Side-chain swaps in a minibinder against an N-acetylmuramoyl-L-alanine amidase

The target was an N-acetylmuramoyl-L-alanine amidase from Acidobacteriota, possibly a single domain of it.

Target sequence: MQQKWIGCASSNFRKGRHGYEPRVIVIHIVVGSLESAGMTFNDPCSAVSAHYGVGKTGEIHQFVEESDTTLHAGTVVRPTWRLLGPRVNPNYYTIGIEHEGLPQARWPEAQYRASSTLVQEIANRWHIPLDRDHVIMHREIRASKTCPGSVDMDRLIAAANSATVIAVVGAPPV

Starting binder sequence: DEPAWLDDYRIASRLFRRAPPRARRIMDDALRRFLRGDPNNANFELMLHSLPRKPEVQEALRDPDFRREFSQLLFQ

Modelled complex:
Amino acid sequence: MQQKWIGCASSNFRKGRHGYEPRVIVIHIVVGSLESAGMTFNDPCSAVSAHYGVGKTGEIHQFVEESDTTLHAGTVVRPTWRLLGPRVNPNYYTIGIEHEGLPQARWPEAQYRASSTLVQEIANRWHIPLDRDHVIMHREIRASKTCPGSVDMDRLIAAANSATVIAVVGAPPV
Amino acid sequence: DEPAWLDDYRIASRLFRRAPPRARRIMDDALRRFLRGDPNNANFELMLHSLPRKPEVQEALRDPDFRREFSQLLFQ
Repeated sequence: MQQKWIGCASSNFRKGRHGYEPRVIVIHIVVGSLESAGMTFNDPCSAVSAHYGVGKTGEIHQFVEESDTTLHAGTVVRPTWRLLGPRVNPNYYTIGIEHEGLPQARWPEAQYRASSTLVQEIANRWHIPLDRDHVIMHREIRASKTCPGSVDMDRLIAAANSATVIAVVGAPPV
Repeated sequence: DEPAWLDDYRIASRLFRRAPPRARRIMDDALRRFLRGDPNNANFELMLHSLPRKPEVQEALRDPDFRREFSQLLFQ
């Protein structure tokens, strides 16, 4: 899996997770490029960040260590996610993954493959179940958003579950 | 009872009042067009993402406090 460390301005994330660990993966879209998202996350004034970004060609950028807290979930608004902790900021126990794309655009095949592989690897590291209770859409936390658009979450999760046999570090893409 | 986008609309409206006059006019016009059209979550998000392309809005984004709040509105 091709992954590149980009980093993030220190003002836009927090060291540690306030005693929590990642329990949930949250899928987002970036209306724009991975490069522009990285510039925003490295702007010390933006106060927004995510752990990863996945490009349309399957490129993966990492902005923040998984053990640290990003500012991706926003205010909880009319949530539909049933495992939401009632008094805990979701940022503390979630991993945010941004994806290049427009809200109504289909994801390219390369993007599904990269994202499902990344999701599987994160889930393996933190023992996160690969189901719709633990791999969720941003709008399930904040209903005023369309994020992550028209992504096929069942496809993403099914691919993440089936990829456990093929995770080969360092293999060049074809 | 209330539409989901209404919370973000109120945040946007308050933020846009702090913009310089030319940017504020553009942003207020965008909010009015949103309301007159088909006001839903998708159209609200598309309207917000269209604004940074405007030169007058880019000028407003030079202010770090305005940029912070606008980035949070877009990403969170």

Every structure and every outcome described here comes from computational prediction, and none was measured.

The first variant, N41W/E45H, was expected to weaken the complex with the target. Both positions lie in the binder's third helix. Asn41 had hydrogen-bonded to the backbone of target Ala143, and Glu45 to both the backbone and side chain of target Thr146. The tryptophan spread across the target's Pro103, Lys145, Thr146 and Cys147, while the histidine only grazed Val31 and Lys145. The extra surface apparently did not repay the lost hydrogen bonds, although neither swap could be blamed individually. The starting design remained the incumbent.

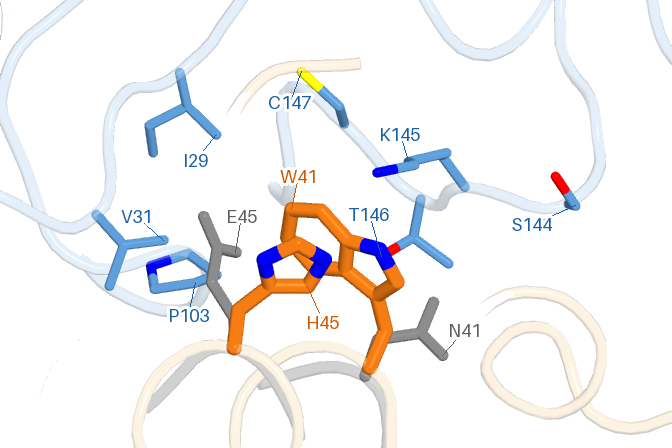
N41W/E45H near target Pro103, Lys145 and Thr146, with the old binder laid onto the new pose; old side chains are gray, new ones orange and target residues blue. Only one of the repeated predictions is pictured each time, with dashes for its possible hydrogen bonds; some don't hold up in repeat predictions, and the text doesn't count them.

Carrying P64Y/F75M, the binder was predicted to bind far worse than the incumbent. In its fifth helix, Pro64 had rested against target Cys45, and Phe75 against target Thr40, Phe41 and Val48. The variant could not be placed reliably on the target, so there were no new contacts to read. Replacing a rigid aromatic ring with a flexible methionine may have loosened a hydrophobic anchor, but the tyrosine could also have been responsible.

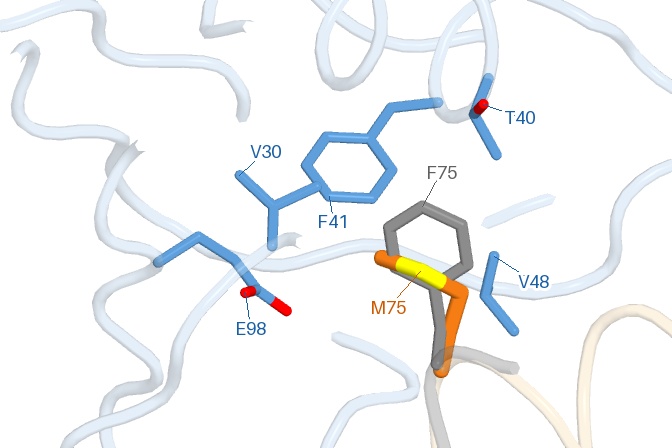
F75M with target Val30, Thr40, Phe41 and Val48.

In the E45D/F75T variant, predicted recognition of the target was far poorer. Again no trustworthy binding mode emerged. Aspartate keeps the charge of binder Glu45 but has less reach toward target Thr146. Threonine is small, polar and branched near the backbone, an unlikely substitute for the Phe75 ring against target Phe41 and Val48. Either swap, or both, could have done the damage.

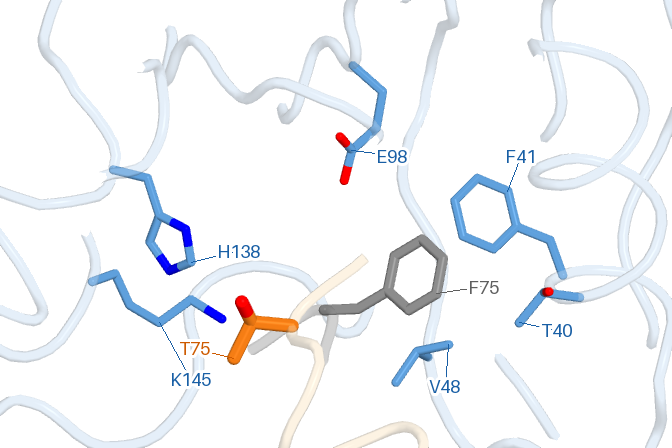
F75T laid onto the earlier design's pose, with target Thr40, Phe41 and Val48.

With Q72E, the predicted affinity was severely compromised. Binder Gln72, in the fifth helix, had lain against target Val48, and the glutamate version yielded no dependable complex. The two side chains are nearly the same shape, which pointed to charge as the problem. A carboxylate is costly to strip of water, and valine offers it nothing in return.

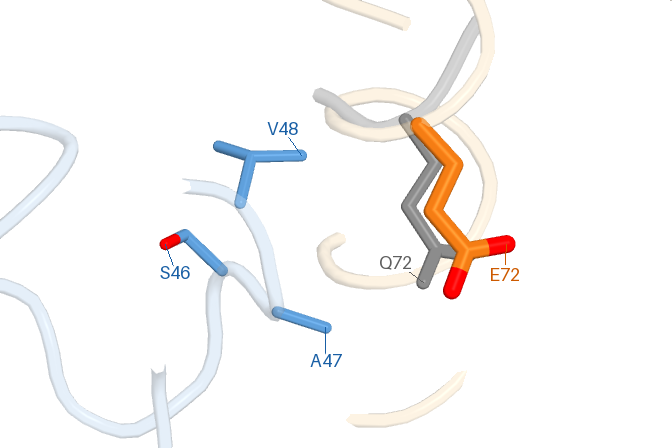
Q72E beside target Ser46, Ala47 and Val48.

The computed effect of Q76H on binding was about neutral. Gln76, the binder's C-terminal residue, had hydrogen-bonded to the backbones of target Ala47 and Leu71, touched Val48 and Gly74, and used its own backbone to bond with His138 and Arg142. Histidine gave up the bonds to Ala47 and His138 but kept the rest, and settled against the target's Leu71 and His72. Its polar ring seemed to reach far enough to stand in for the amide. With no clear gain, the incumbent kept its glutamine.

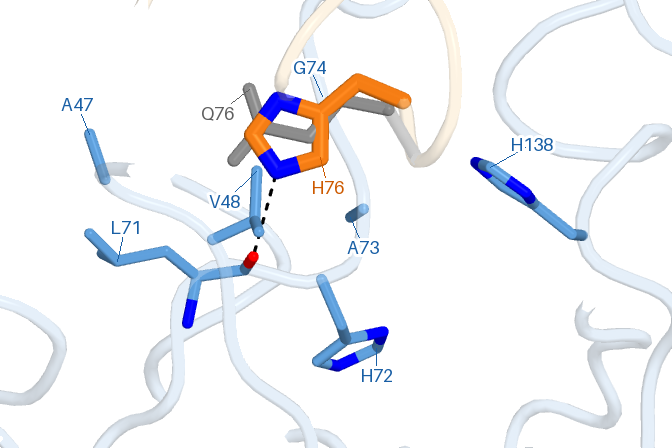
Q76H among target Ala47, Val48, Leu71, His72 and Gly74.

L74A was expected to weaken the complex. Binder Leu74, in the fifth helix, had engaged the target only through a backbone hydrogen bond to Lys145, and alanine preserved it. However, the neighbouring Phe75 lost touch with target Phe41, and binder Ala4 lost a backbone bond to target Arg78. The leucine may therefore have helped indirectly, by holding the end of the helix in position.

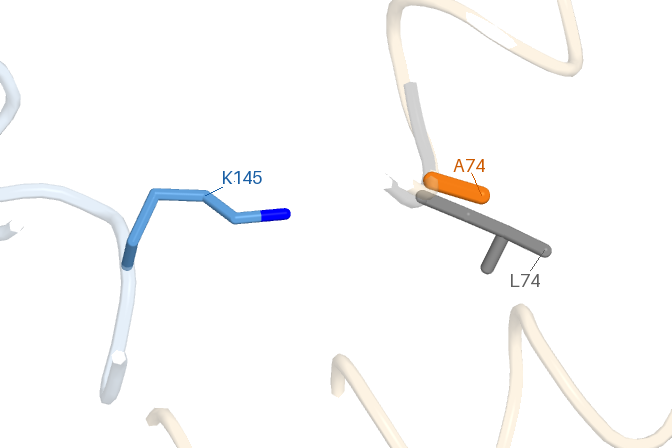
L74A next to target Lys145.

With D8W, the binder was predicted to bind much like the incumbent. Asp8, in its first helix, had formed a salt bridge with target Arg142 and a hydrogen bond with Ser144. Tryptophan gave up both and leaned on target Lys145, whose long aliphatic stem can support a ring. Elsewhere, binder Glu45 picked up contacts with target Val31 and Pro103, while binder residues 4, 41 and 45 each lost a hydrogen bond. Nonpolar contact appeared roughly to offset the polar losses, and the swap was not retained.

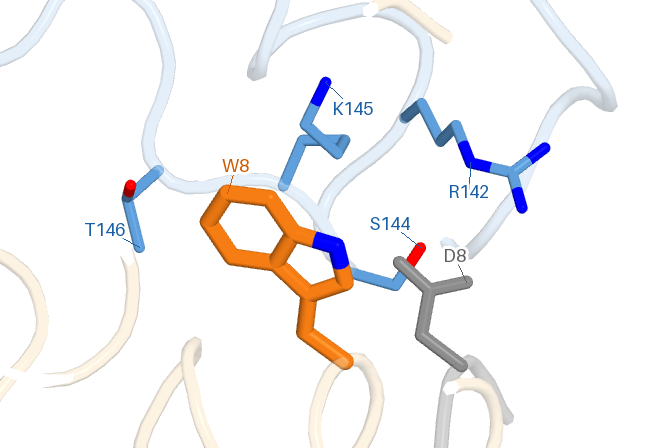
D8W with target Arg142, Ser144 and Lys145.

In the Q76N variant, modelled recognition of the target was poorer. Asparagine has the same amide as glutamine on a side chain one methylene shorter. It kept only the contact with target Gly74 and the backbone bond to Arg142, losing Ala47, Val48, Leu71 and His138. Since histidine had been tolerated and had still bonded to target Leu71, reach seemed to matter more here than having an amide.

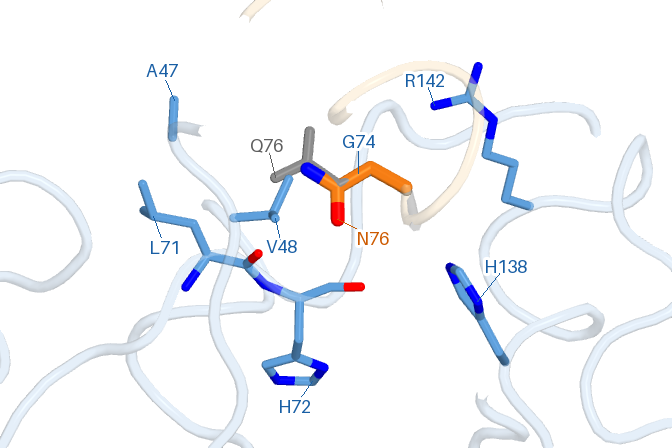
Q76N with target Ala47, Val48, Leu71, Gly74 and Arg142.

Predicted affinity improved with D8E. The glutamate retained the salt bridge to target Arg142 and the hydrogen bond to Ser144, and added a contact with Lys145. Its extra methylene plausibly let it combine the polar interactions of aspartate with some of the packing seen for tryptophan. The gain came even though binder residues 4, 41 and 45 lost the same hydrogen bonds as with D8W, which suggested that those bonds were dispensable. This variant became the incumbent.

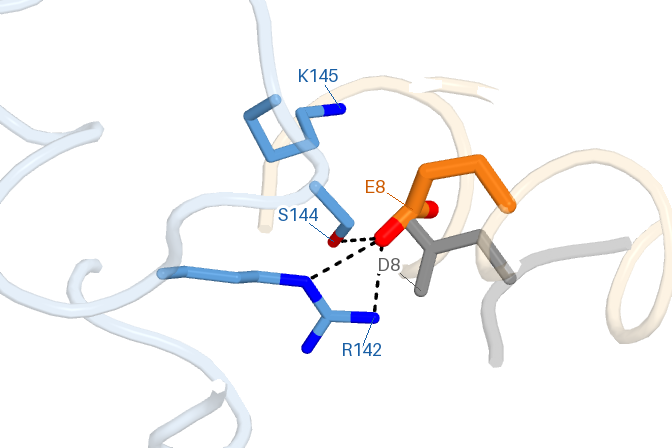
D8E with target Arg142, Ser144 and Lys145.

The predicted effect of P64W/Q72Y on binding was strongly negative. Tryptophan kept the proline's contact with target Cys45 and extended to Pro44. Tyrosine left target Val48, where the glutamine had been, and hydrogen-bonded to target Thr75 instead. Meanwhile binder Leu74 lost its backbone bond to target Lys145, and binder Glu45 came away from target Thr146. Two bulky rings may have disturbed the seating of the fifth helix despite making contacts of their own, but their separate contributions were unknown.

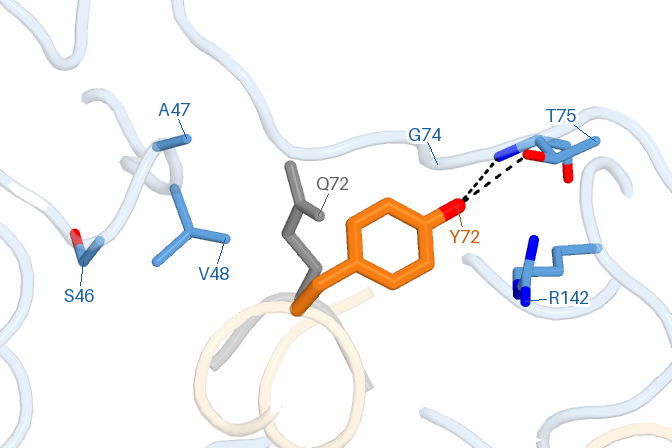
Q72Y with target Val48, Gly74 and Thr75.

E8M/F75L was expected to weaken the complex greatly. The variant had no reliable docked arrangement. Methionine could not reproduce the salt bridge between binder Glu8 and target Arg142, and leucine replaced a ring that in this incumbent touched target Ala37, Thr40, Phe41 and Val48. The pair alone could not show which loss mattered.

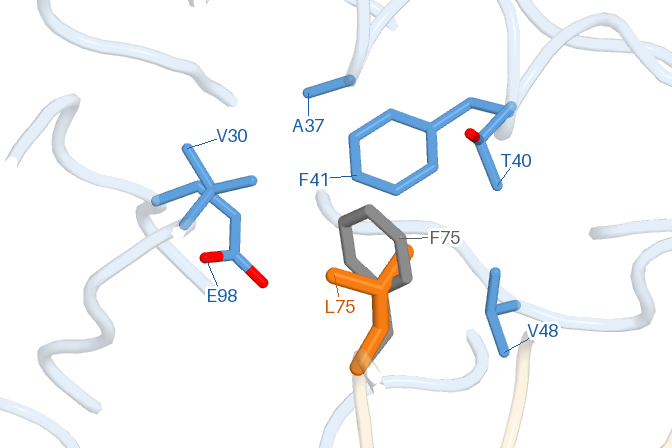
F75L, from the E8M/F75L variant, with target Ala37, Thr40, Phe41 and Val48.

Carrying F75L alone, the binder was predicted to bind far worse than the incumbent. It too could not be positioned with confidence, so this swap was enough to account for the preceding result, leaving the effect of methionine at position 8 unresolved. Leucine is hydrophobic and comfortable in a helix, yet that was insufficient. The target patch around Phe41 and Val48 probably needed the size and flat face of phenylalanine, a reading that also fitted the methionine and threonine variants at binder position 75.

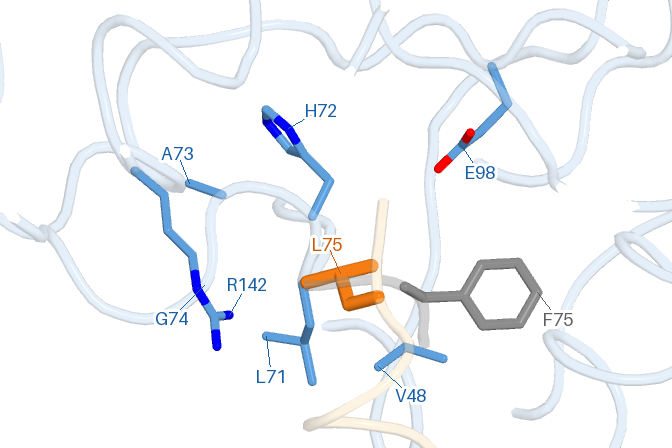
F75L on its own, with target Val48, Leu71, His72 and Glu98.

In the E8Y variant, computed recognition was far poorer. Tyrosine still lay against target Ser144 and Lys145, but the salt bridge to Arg142 and the hydrogen bond to Ser144 were gone. Losing them was a likely contributor, though not a complete explanation, because tryptophan had shed the same interactions at little cost. That earlier comparison was against the less favorable aspartate, and the larger ring may have compensated better. The contacts did not fully explain the size of the drop.

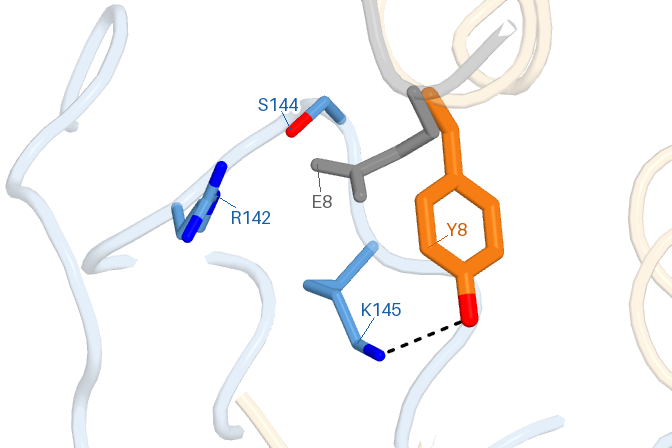
E8Y with target Arg142, Ser144 and Lys145.

With A4N/N41P, the predicted affinity improved. Ala4, in the binder's N-terminal loop, had touched target Ser144, and asparagine merely brushed Ser144 and Arg78. Binder Asn41 had already lost its hydrogen bond to target Ala143, and proline kept the remaining contact with Thr146. These contacts offered no clear reason for the gain. Proline might have stiffened the third helix near its start, but neither swap was examined alone. Both passed into the new incumbent.

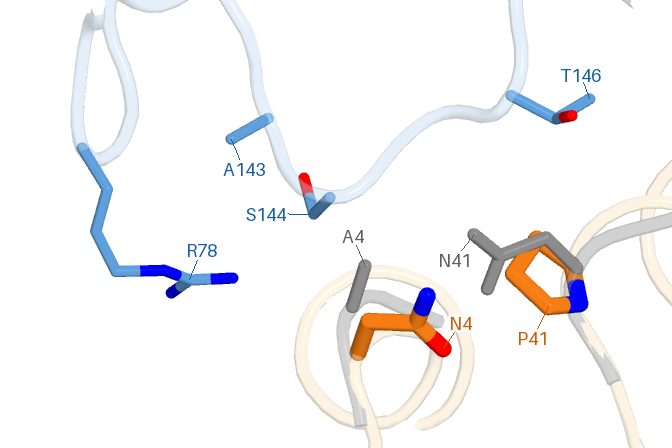
A4N/N41P with target Arg78, Ser144 and Thr146.

The modelled effect of P41A/R67I on binding was negative. Alanine touched target Thr146 just as proline had. In the binder's fifth helix, Arg67 had formed a salt bridge with target Asp43 and lain against Cys45, and isoleucine kept only the Cys45 contact. The missing charge pair was the visible loss, although giving up the rigidity of proline could also have contributed. Neither swap was kept.

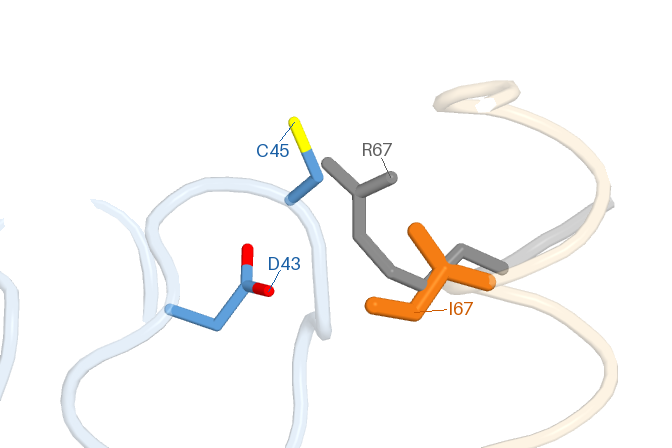
R67I beside target Asp43 and Cys45.

D7Y was expected to strengthen the complex. Asp7, in the binder's first helix, had made a salt bridge with target Arg78 and touched Ser144. Tyrosine abandoned both and rested against target Val77. An exposed salt bridge often contributes little because water competes for both charges, so covering a hydrophobic valine may have been the better bargain. The same residue had fared very differently one position along, which showed how local these preferences were. The variant took over as incumbent.

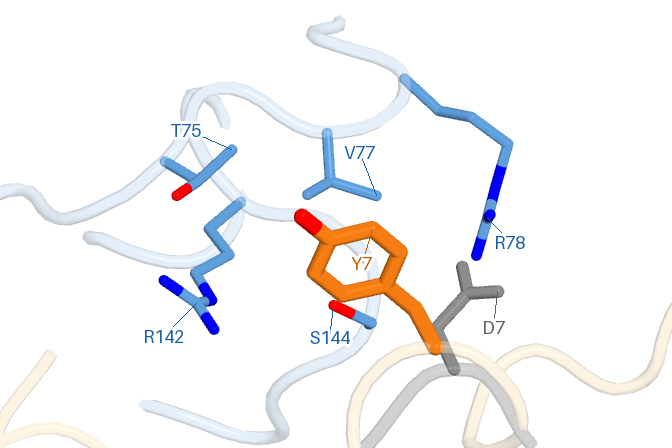
D7Y with target Val77, Arg78 and Ser144.

Carrying R68K, the binder was predicted to bind about as well as the incumbent. Arg68, in its fifth helix, had touched target Ala47 without forming a salt bridge, and lysine did the same. A long aliphatic stem, which both residues supply, was probably sufficient. The incumbent retained arginine.

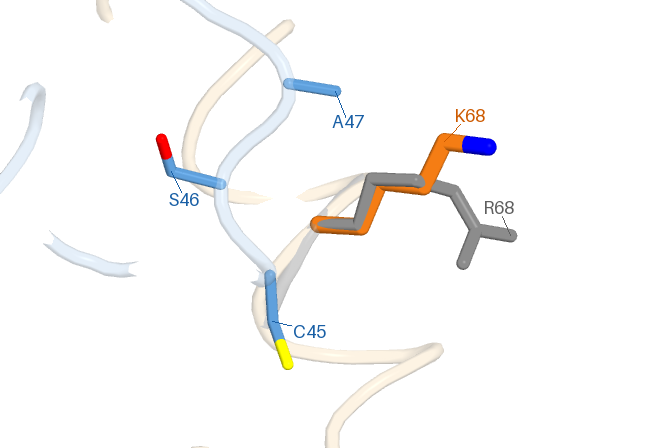
R68K with target Cys45, Ser46 and Ala47.

The best design overall carried A4N/D7Y/D8E/N41P. It was predicted to bind far better than the starting design, and its interface was modelled with confidence.

Final binder sequence: DEPNWLYEYRIASRLFRRAPPRARRIMDDALRRFLRGDPNPANFELMLHSLPRKPEVQEALRDPDFRREFSQLLFQ

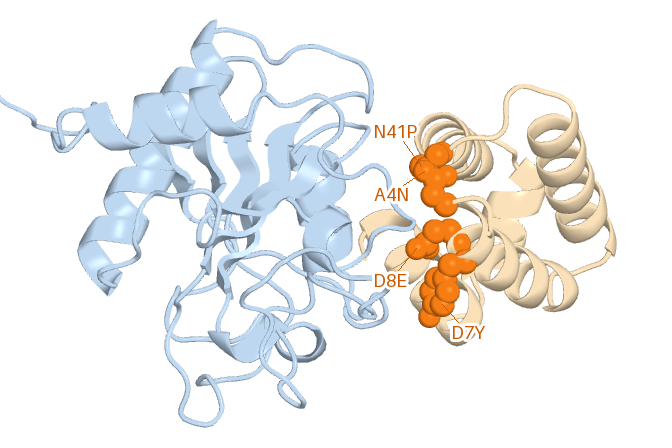
The whole final complex, with the target in pale blue, the binder in pale orange and the side chains that differ from the start as orange spheres.

For this target, the predictions favored preserving the binder's fifth helix and C-terminus. Phe75 was the clearest anchor, finally contacting the target's Val30, Ala37, Thr40, Phe41 and Val48, and even leucine could not replace it. Around it, they favored neutral Gln72 against target Val48, leucine over alanine at position 74, and a polar residue at 76 long enough to reach the backbone of target Leu71, either glutamine or histidine. Position 68 accepted arginine or lysine. Arg67 opposite target Asp43 and Pro64 against target Cys45 looked worth keeping, although both were changed only in paired swaps.

In the binder's first helix, the predictions favored tyrosine at 7 against target Val77 and glutamate at 8 against target Arg142, Ser144 and Lys145. Asn4 and Pro41 were favored as a pair, with the third helix lying along the target's Thr146, Pro103 and Val31. The changes to avoid were a smaller, nonaromatic side chain at 75, a negative charge at 72, shortened side chains at 74 or 76, tyrosine at 8, and bulky rings introduced together at 64 and 72 or at 41 and 45.